The target is a DUF1638 domain-containing protein from Dehalogenimonas, possibly just one domain of it.

Target sequence: MRIGLLTCASMLDQVRLVTKTLPDNAYSIYPVLPCCLFPVGSQTLRTQIDKSVIANESTIIIYGSCHPDLEKLMNKYRDYSISMLGGKNCWEMSLPPSLLRKCLRNNEWMLSKPFLTKWRKEVIDGFGLNTKNGRVVLDSNVTKMVALRFKGIKFEEQIISEFADKVGIPYSIQEVSNSHLKIMLTKAVAKFDLPPIAIPLLK

Starting minibinder, 80 residues: MNLFGLILEHFVKKMKKKNPEKGEKLEKIIEKKYKESMENGEEVYGVRKFMQLLLDDLKEAGEDKESIELVEEVLEELDE

The predicted pose of the binder on its target:
């Protein structure tokens, strides 16, 4: 089966690794920048979904409901073999619930490799994090940064330590298995391998 | 964490400390624009761009000068 994976760019590396362990299908990835960090309009999202549904038999949406139009947009695809992975954001899709709850309860700012290596400048500039007001907001709301290091996805500690020094907040590195994302994706793929639900014939 | 909301709340709180009525007015203006942006699917990159789009909307609609001045004050502080 050809399966399209519309994927938030924050999760690309994890999705690439996990798909190698999924059932033997032809997987194609359609990335979209994270709407929490970049201007992503409904048209950008539609364009990538359209590419996937045209080229594939089924599509999985690995993009969070953090985009305000995503659920409304999915109504336009109700006649396609398409499903959402689920979750409000990438952390709900990729993290064990206990780790997510701990970080949220402790006001810890969860960061991934793409943020630390690719998008750091855009976030700092766009939110003014290197200004007096940005520092006050961070100091008031964030106890530390948690760099999430997913198994098989490496980055040098210097990258998070330099960012932490620039914004003035302590950091830690949290190793994370890919098992939660794998469970979510395995379930999503299995839905497409099932025969259509038989509607009972009326007597 | 919602940095976008936290930074906007920061400026609203600063304005409320200076003048509670102006702070509440600023909050309502921001909340209205945020709701409209979500409904219309506007592409917004950061707080500065959001506030600039809000300012442009207020000017186009011919809103009162106080509303425009409140948003201009936030934009000036964002550059500090």
């Amino acid at each position: 089966m050809r399966i399209g994976l519309l994927t938030c760019a924050s999760m690309l590396d994890q999705v690439r690794l996990v798909t190698k362990t999924l059932p033997d299908n032809a997987y194609s990835i359609y990335p979209v920048l994270p709407c929490c960090l970049f201007p992503v309009g409904s048209q950008t999202l539609r364009t990538q979904i359209d590419k996937s549904v045209i080229a594939n038999e089924s599509t999985i949406i690995i993009y969070g409901s953090c985009h305000p139009d995503l659920e409304k947009l999915m109504n336009k695809y109700r006649d396609y073999s398409i499903s959402m992975l689920g979750g409000k954001n990438c952390w709900e899709m990729s993290l064990p619930p206990s780790l997510l709850r701990k970080c949220l309860r402790n006001n810890e700012w969860m960061l991934s490799k793409p943020f630390l290596t690719k998008w750091r400048k855009e976030v700092i500039d766009g939110f003014g994090l290197n200004t007096k007001n940005g520092r006050v907001v961070l100091d008031s709301n964030v106890t530390k940064m948690v760099a999430l290091r997913f198994k098989g996805i490496k980055f040098e500690e210097q990258i998070i330590s330099e960012f932490a020094d620039k914004v003035g907040i302590p950091y830690s590195i949290q190793e994370v298995s890919n098992s939660h994302l794998k469970i979510m994706l395995t379930k999503a793929v299995a839905k497409f391998d099932l025969p259509p639900i038989a509607i009972p014939l009326l007597k | 964490m919602n940095l976008f909301g936290l930074i906007l709340e920061h400026f609203v709180k600063k304005m409320k400390k200076k003048n509670p009525e102006k702070g509440e007015k600023l909050e309502k203006i921001i909340e209205k624009k945020y709701k409209e942006s979500m409904e219309n699917g506007e592409e917004v990159y950061g707080v500065r761009k959001f506030m600039q789009l809000l300012l442009d909307d207020l000017k186009e609609a011919g809103e009162d000068k106080e509303s425009i001045e409140l948003v201009e004050e936030v934009l000036e502080e964002l550059d500090e």

The target's site has a largely hydrophobic patch around W109, F127 and V137, with polar N133 nearby, and a stretch of loop and helix from L33 to T44. The binder lays its first helix on the patch and faces the other stretch with its second helix and the following loop.

Structures and outcomes are computed, not measured: every verdict on binding is a prediction from a modeled interface. Each mutant is made from, and compared with, the working design, meaning the best so far. Mutations are always in the binder.

## L3M+L6E

In the first helix, L3 rests against target W109, F127 and L129, and L6 against target N141. What happens with methionine and glutamate in their places?

Prediction: Computed binding goes down, and the mutant has no reliable pose. Methionine's flexibility or glutamate's charge may suit the patch poorly, but their effects cannot be separated.

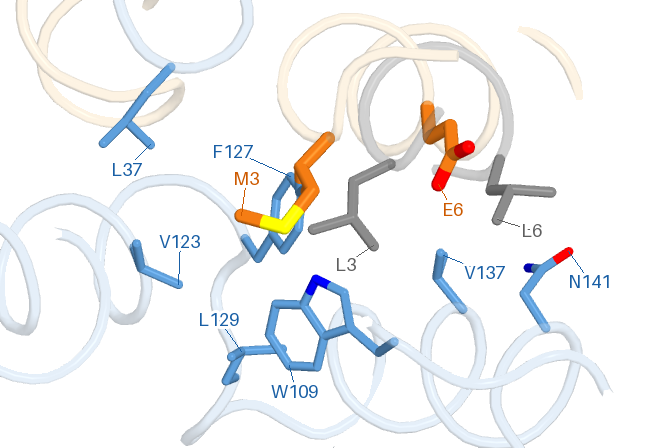
L3M+L6E near target W109, F127, L129 and N141, with old side chains gray, new ones orange and target residues blue. Here and below, any dashes link polar atoms that lie close in one sampled model; the text counts only contacts that most of the models share.

## F11I

Further along that helix, F11 lies against target N133. Can isoleucine do the ring's job?

Prediction: No, computed binding drops. The new contacts are uncertain, but a shorter, branched side chain may cover the asparagine less well.

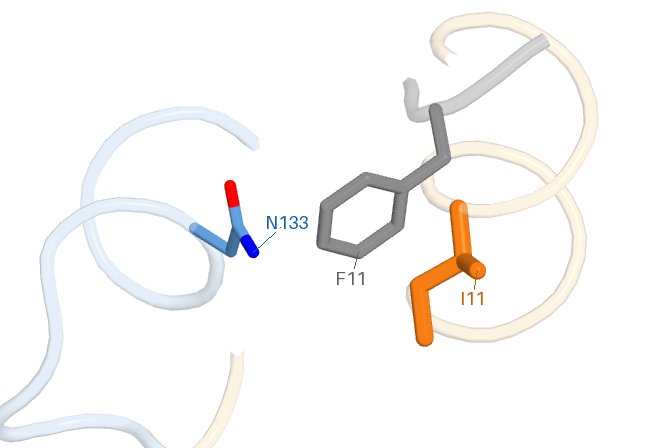
F11I beside target N133.

## L78N

L78, in the fourth helix, only grazes target T131. How does a polar asparagine fare here?

Prediction: Computed binding falls, with no dependable placement on the target. So faint a contact explains little; the leucine may instead support the binder's own fold.

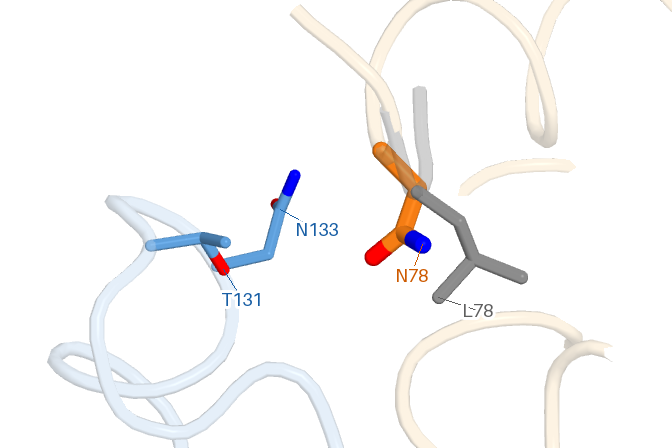
L78N laid onto the earlier design's pose, near target T131 and N133.

## F11M

Could flexible methionine replace the F11 ring against target N133?

Prediction: Computed binding goes down, and the pose is unresolved. Since both isoleucine and methionine fall short, the flat aromatic shape probably matters beyond hydrophobicity alone.

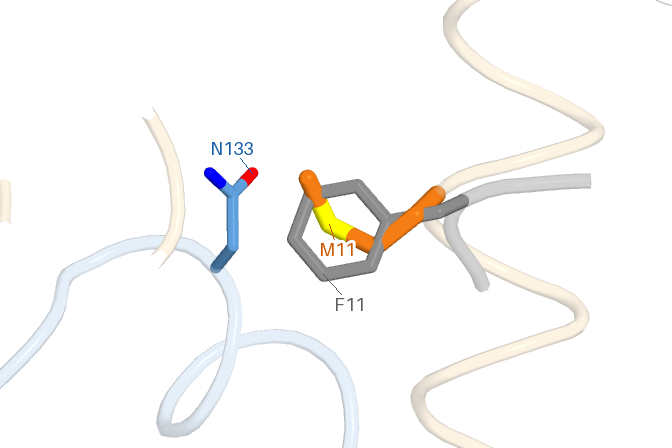
F11M beside target N133.

## F4V

F4, in the first helix, meets another aromatic ring, target F127. What does valine do there?

Prediction: It lowers computed binding. No trustworthy pose emerges, though valine is plausibly too short to reach the target's ring.

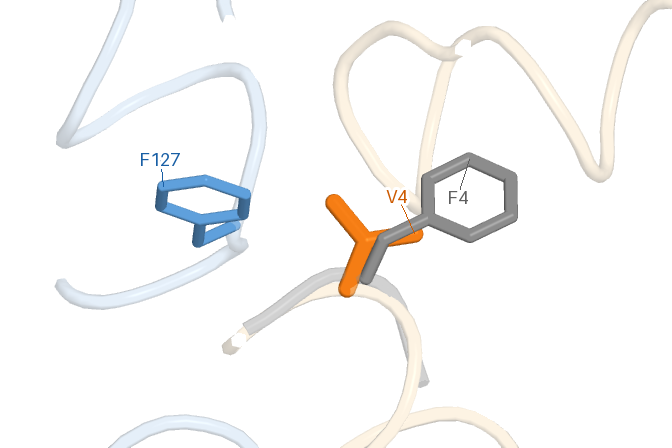
F4V beside target F127.

## M1I+H10M

M1, at the binder's tip, touches target W109 and V142. H10, in the first helix, hydrogen-bonds to target N133 and leans on target V136 and V137. What if they become isoleucine and methionine?

Prediction: Computed binding declines, leaving the new contacts unclear. Methionine cannot reproduce histidine's hydrogen bond, but either mutation could be responsible.

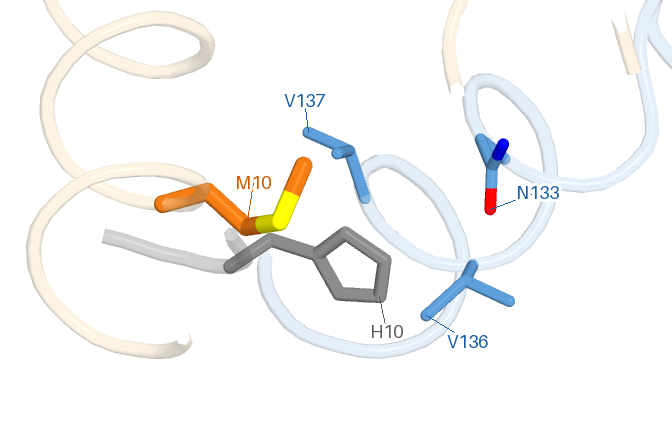
H10M among target N133, V136 and V137.

## N40R+Y45H

N40, in the second helix, has no lasting target contact, while loop residue Y45 sits against target L37, F38 and E122. Do arginine and histidine change anything?

Prediction: Computed binding stays about level, and the mutations are not kept. Histidine may preserve some ring packing, though the pose is too uncertain to tell.

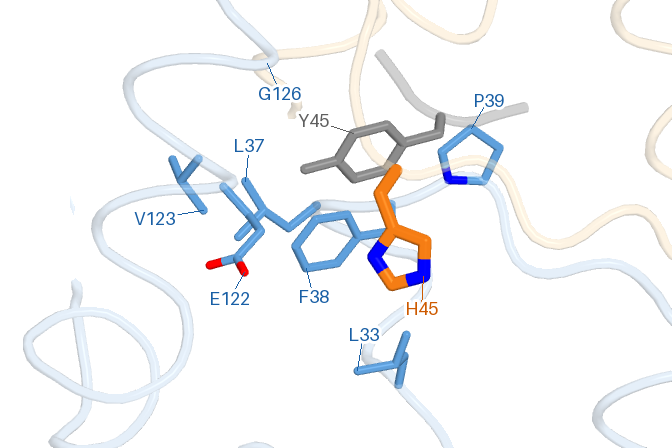
Y45H near target L37, F38, P39 and E122.

## H10N

H10 both hydrogen-bonds to target N133 and packs against two target valines. Can asparagine stand in?

Prediction: Computed binding goes down, without a settled pose. Asparagine can form hydrogen bonds, so histidine's reach or ring may be what is missing.

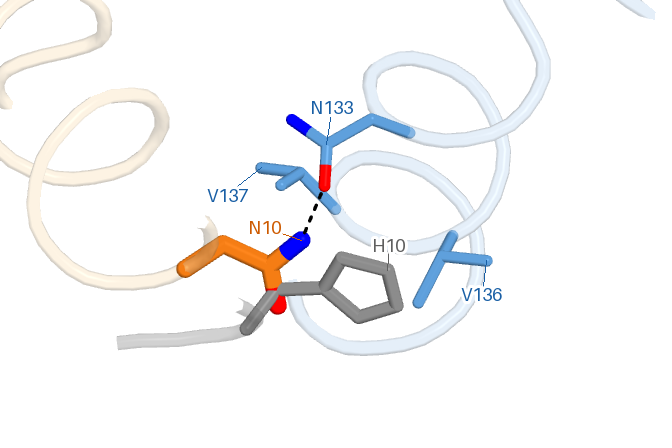
H10N among target N133, V136 and V137.

## G41I+Y45N

In the binder's loop, G41 brushes the target's G41 and S42, and Y45 contacts target L37, F38 and E122. What follows from isoleucine and asparagine here?

Prediction: The pair brings computed binding down and cannot be placed reliably. Losing glycine's backbone freedom or tyrosine's ring could each explain it.

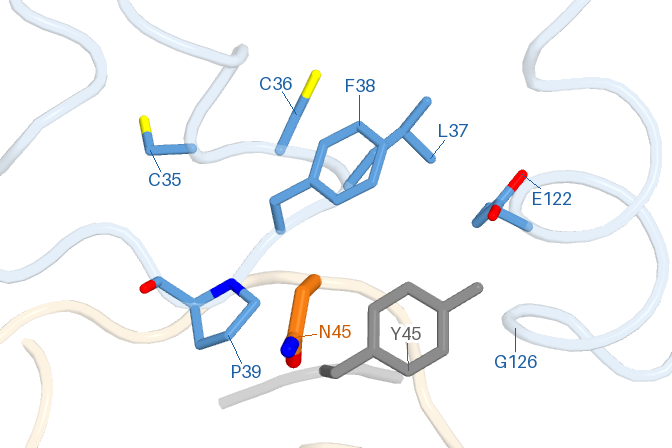
Y45N near target L37, F38, P39 and E122.

## H10D

How does aspartate compare with H10 against target N133, V136 and V137?

Prediction: Computed binding falls, and the contacts are unresolved. A short, charged side chain probably sits poorly beside valines. None of the replacements tried here shares histidine's combination of a ring and hydrogen bonding.

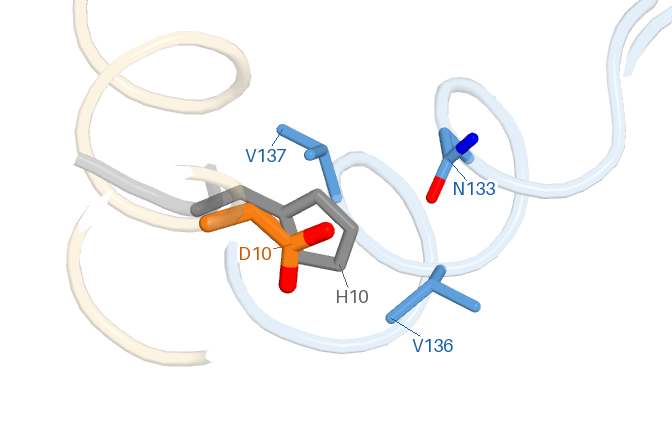
H10D laid onto the earlier design's pose, near target N133, V136 and V137.

## E43D

Loop residue E43 only skims target P39 and T44. What if its side chain is one carbon shorter?

Prediction: Computed binding goes up, and E43D enters the working design. D43 hydrogen-bonds to target T44. The charge is unchanged, so geometry is the likely reason: aspartate may hold its carboxylate where the threonine can meet it.

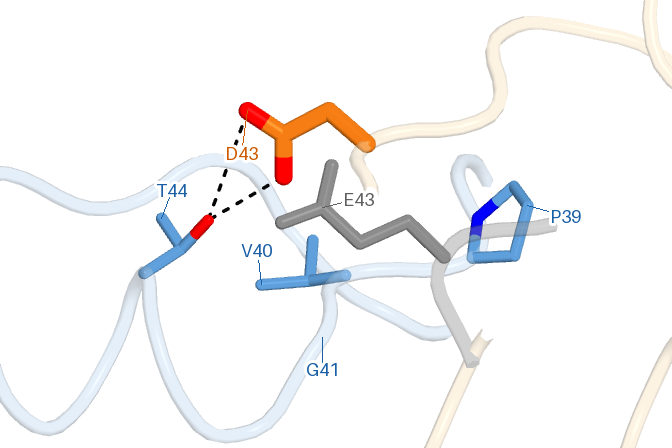
E43D near target P39, V40, G41 and T44.

## K49D

K49, in the third helix, makes no consistent contact with the target. What does reversing its charge do?

Prediction: Computed binding drops, with no clear pose, so lysine stays. Contacts do not explain this; aspartate may destabilize the helix or upset the binder's internal charge balance.

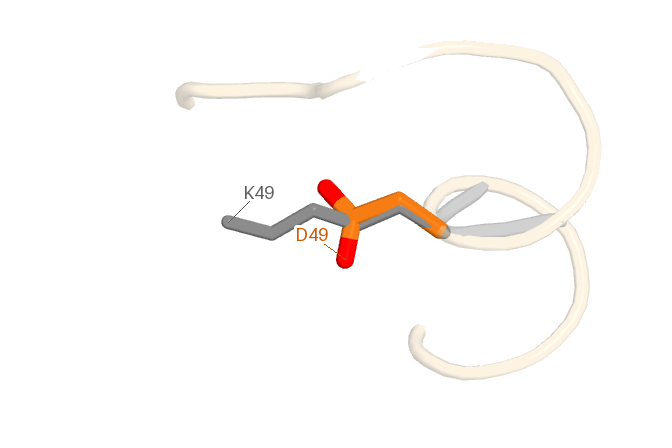
K49D laid onto the earlier design's pose, with no target residue close enough to draw.

## G46S+V47I

Loop residue G46 lightly touches target P39, G126 and F127. V47, in the third helix, contacts target F127 and shares a backbone hydrogen bond with target G126. How do serine and isoleucine fare?

Prediction: Computed binding rises, and both are carried forward. S46 settles against target G126, while I47 keeps the backbone bond but not the contact with target F127. Elsewhere, binder E80 gains a backbone bond to target N133, binder R48 loses one to target G126, and binder V44 stops packing against target P39. The pair may reshape the turn into the helix, though neither can be credited alone.

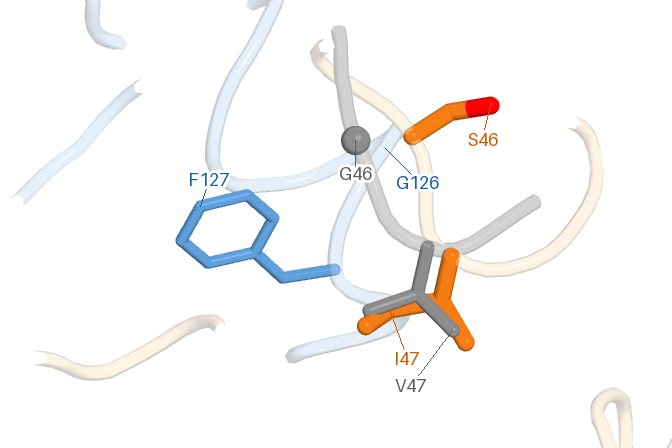
G46S+V47I beside target G126 and F127.

## S37I

S37, in the second helix, makes only glancing contact with target G41. What happens with a bulkier, hydrophobic isoleucine?

Prediction: Computed binding goes up sharply, and S37I joins the working design. I37 itself only brushes target P39 and G41, which hardly accounts for so large a gain. However, binder Y34, one helical turn away, now rests on target P39. The effect may be indirect, with isoleucine helping to seat the tyrosine against the proline ring.

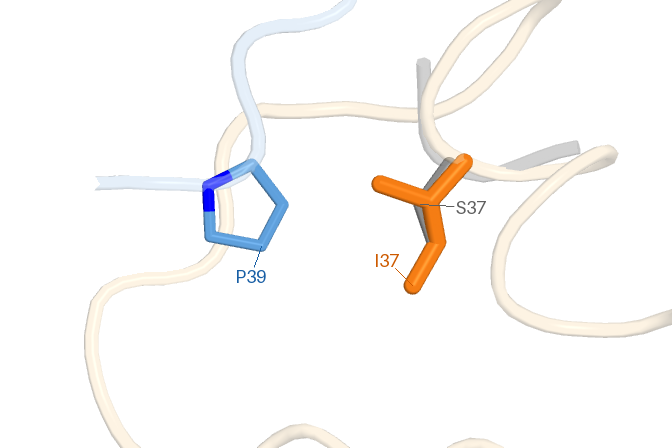
S37I beside target P39.

## D43E+I47L

D43 now packs against target V40 and T44, and hydrogen-bonds to that threonine and the backbone of target G41. I47 holds its backbone bond to target G126. What do glutamate and leucine do here?

Prediction: Computed binding goes down, and neither is kept. E43 loses the hydrogen bonds and merely grazes target L33, P39 and T44. L47 retains its backbone bond and touches target F127. Binder M38 gains contact with target V40, while binder V44 loses a backbone bond to target P39. The earlier E43D result points to the longer acid as a likely cause, though leucine may contribute.

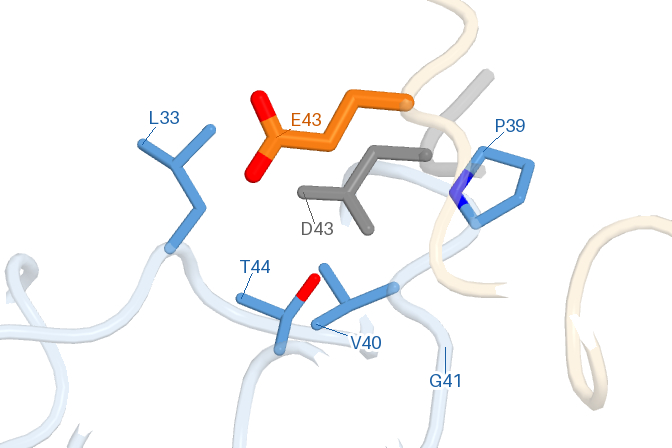
D43E near target L33, P39, V40, G41 and T44.

## What this target wants

The best design carries S37I+E43D+G46S+V47I. Its computed binding is far above the start's, and its interface is modeled with confidence.

Final sequence: MNLFGLILEHFVKKMKKKNPEKGEKLEKIIEKKYKEIMENGEDVYSIRKFMQLLLDDLKEAGEDKESIELVEEVLEELDE

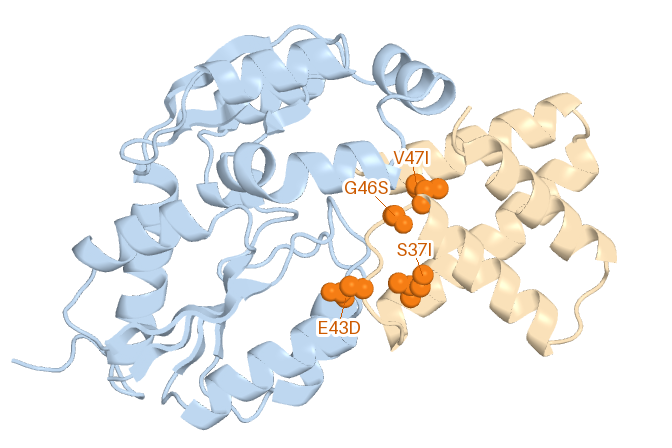
The final complex, with the target pale blue, the binder pale orange and side chains that differ from the start as orange spheres.

On the binder's first helix, the predictions favor keeping the rings: F4 against target F127, F11 against target N133, and H10 bonding to that asparagine while covering target V136 and V137. They also favor retaining hydrophobic M1, L3 and L6, although these were changed only in double mutants.

Around target P39 to T44, they favor a short acid at binder position 43 for hydrogen bonding, isoleucine at 37 beside Y34, and possibly a ring at 45. At target G126, they favor binder S46 and I47 as a pair.

The changes to avoid, by these predictions, are replacing the first helix's interface rings with non-aromatic side chains and lengthening the acid at 43. Positions with little target contact also deserve care, since L78N and K49D both lower computed binding.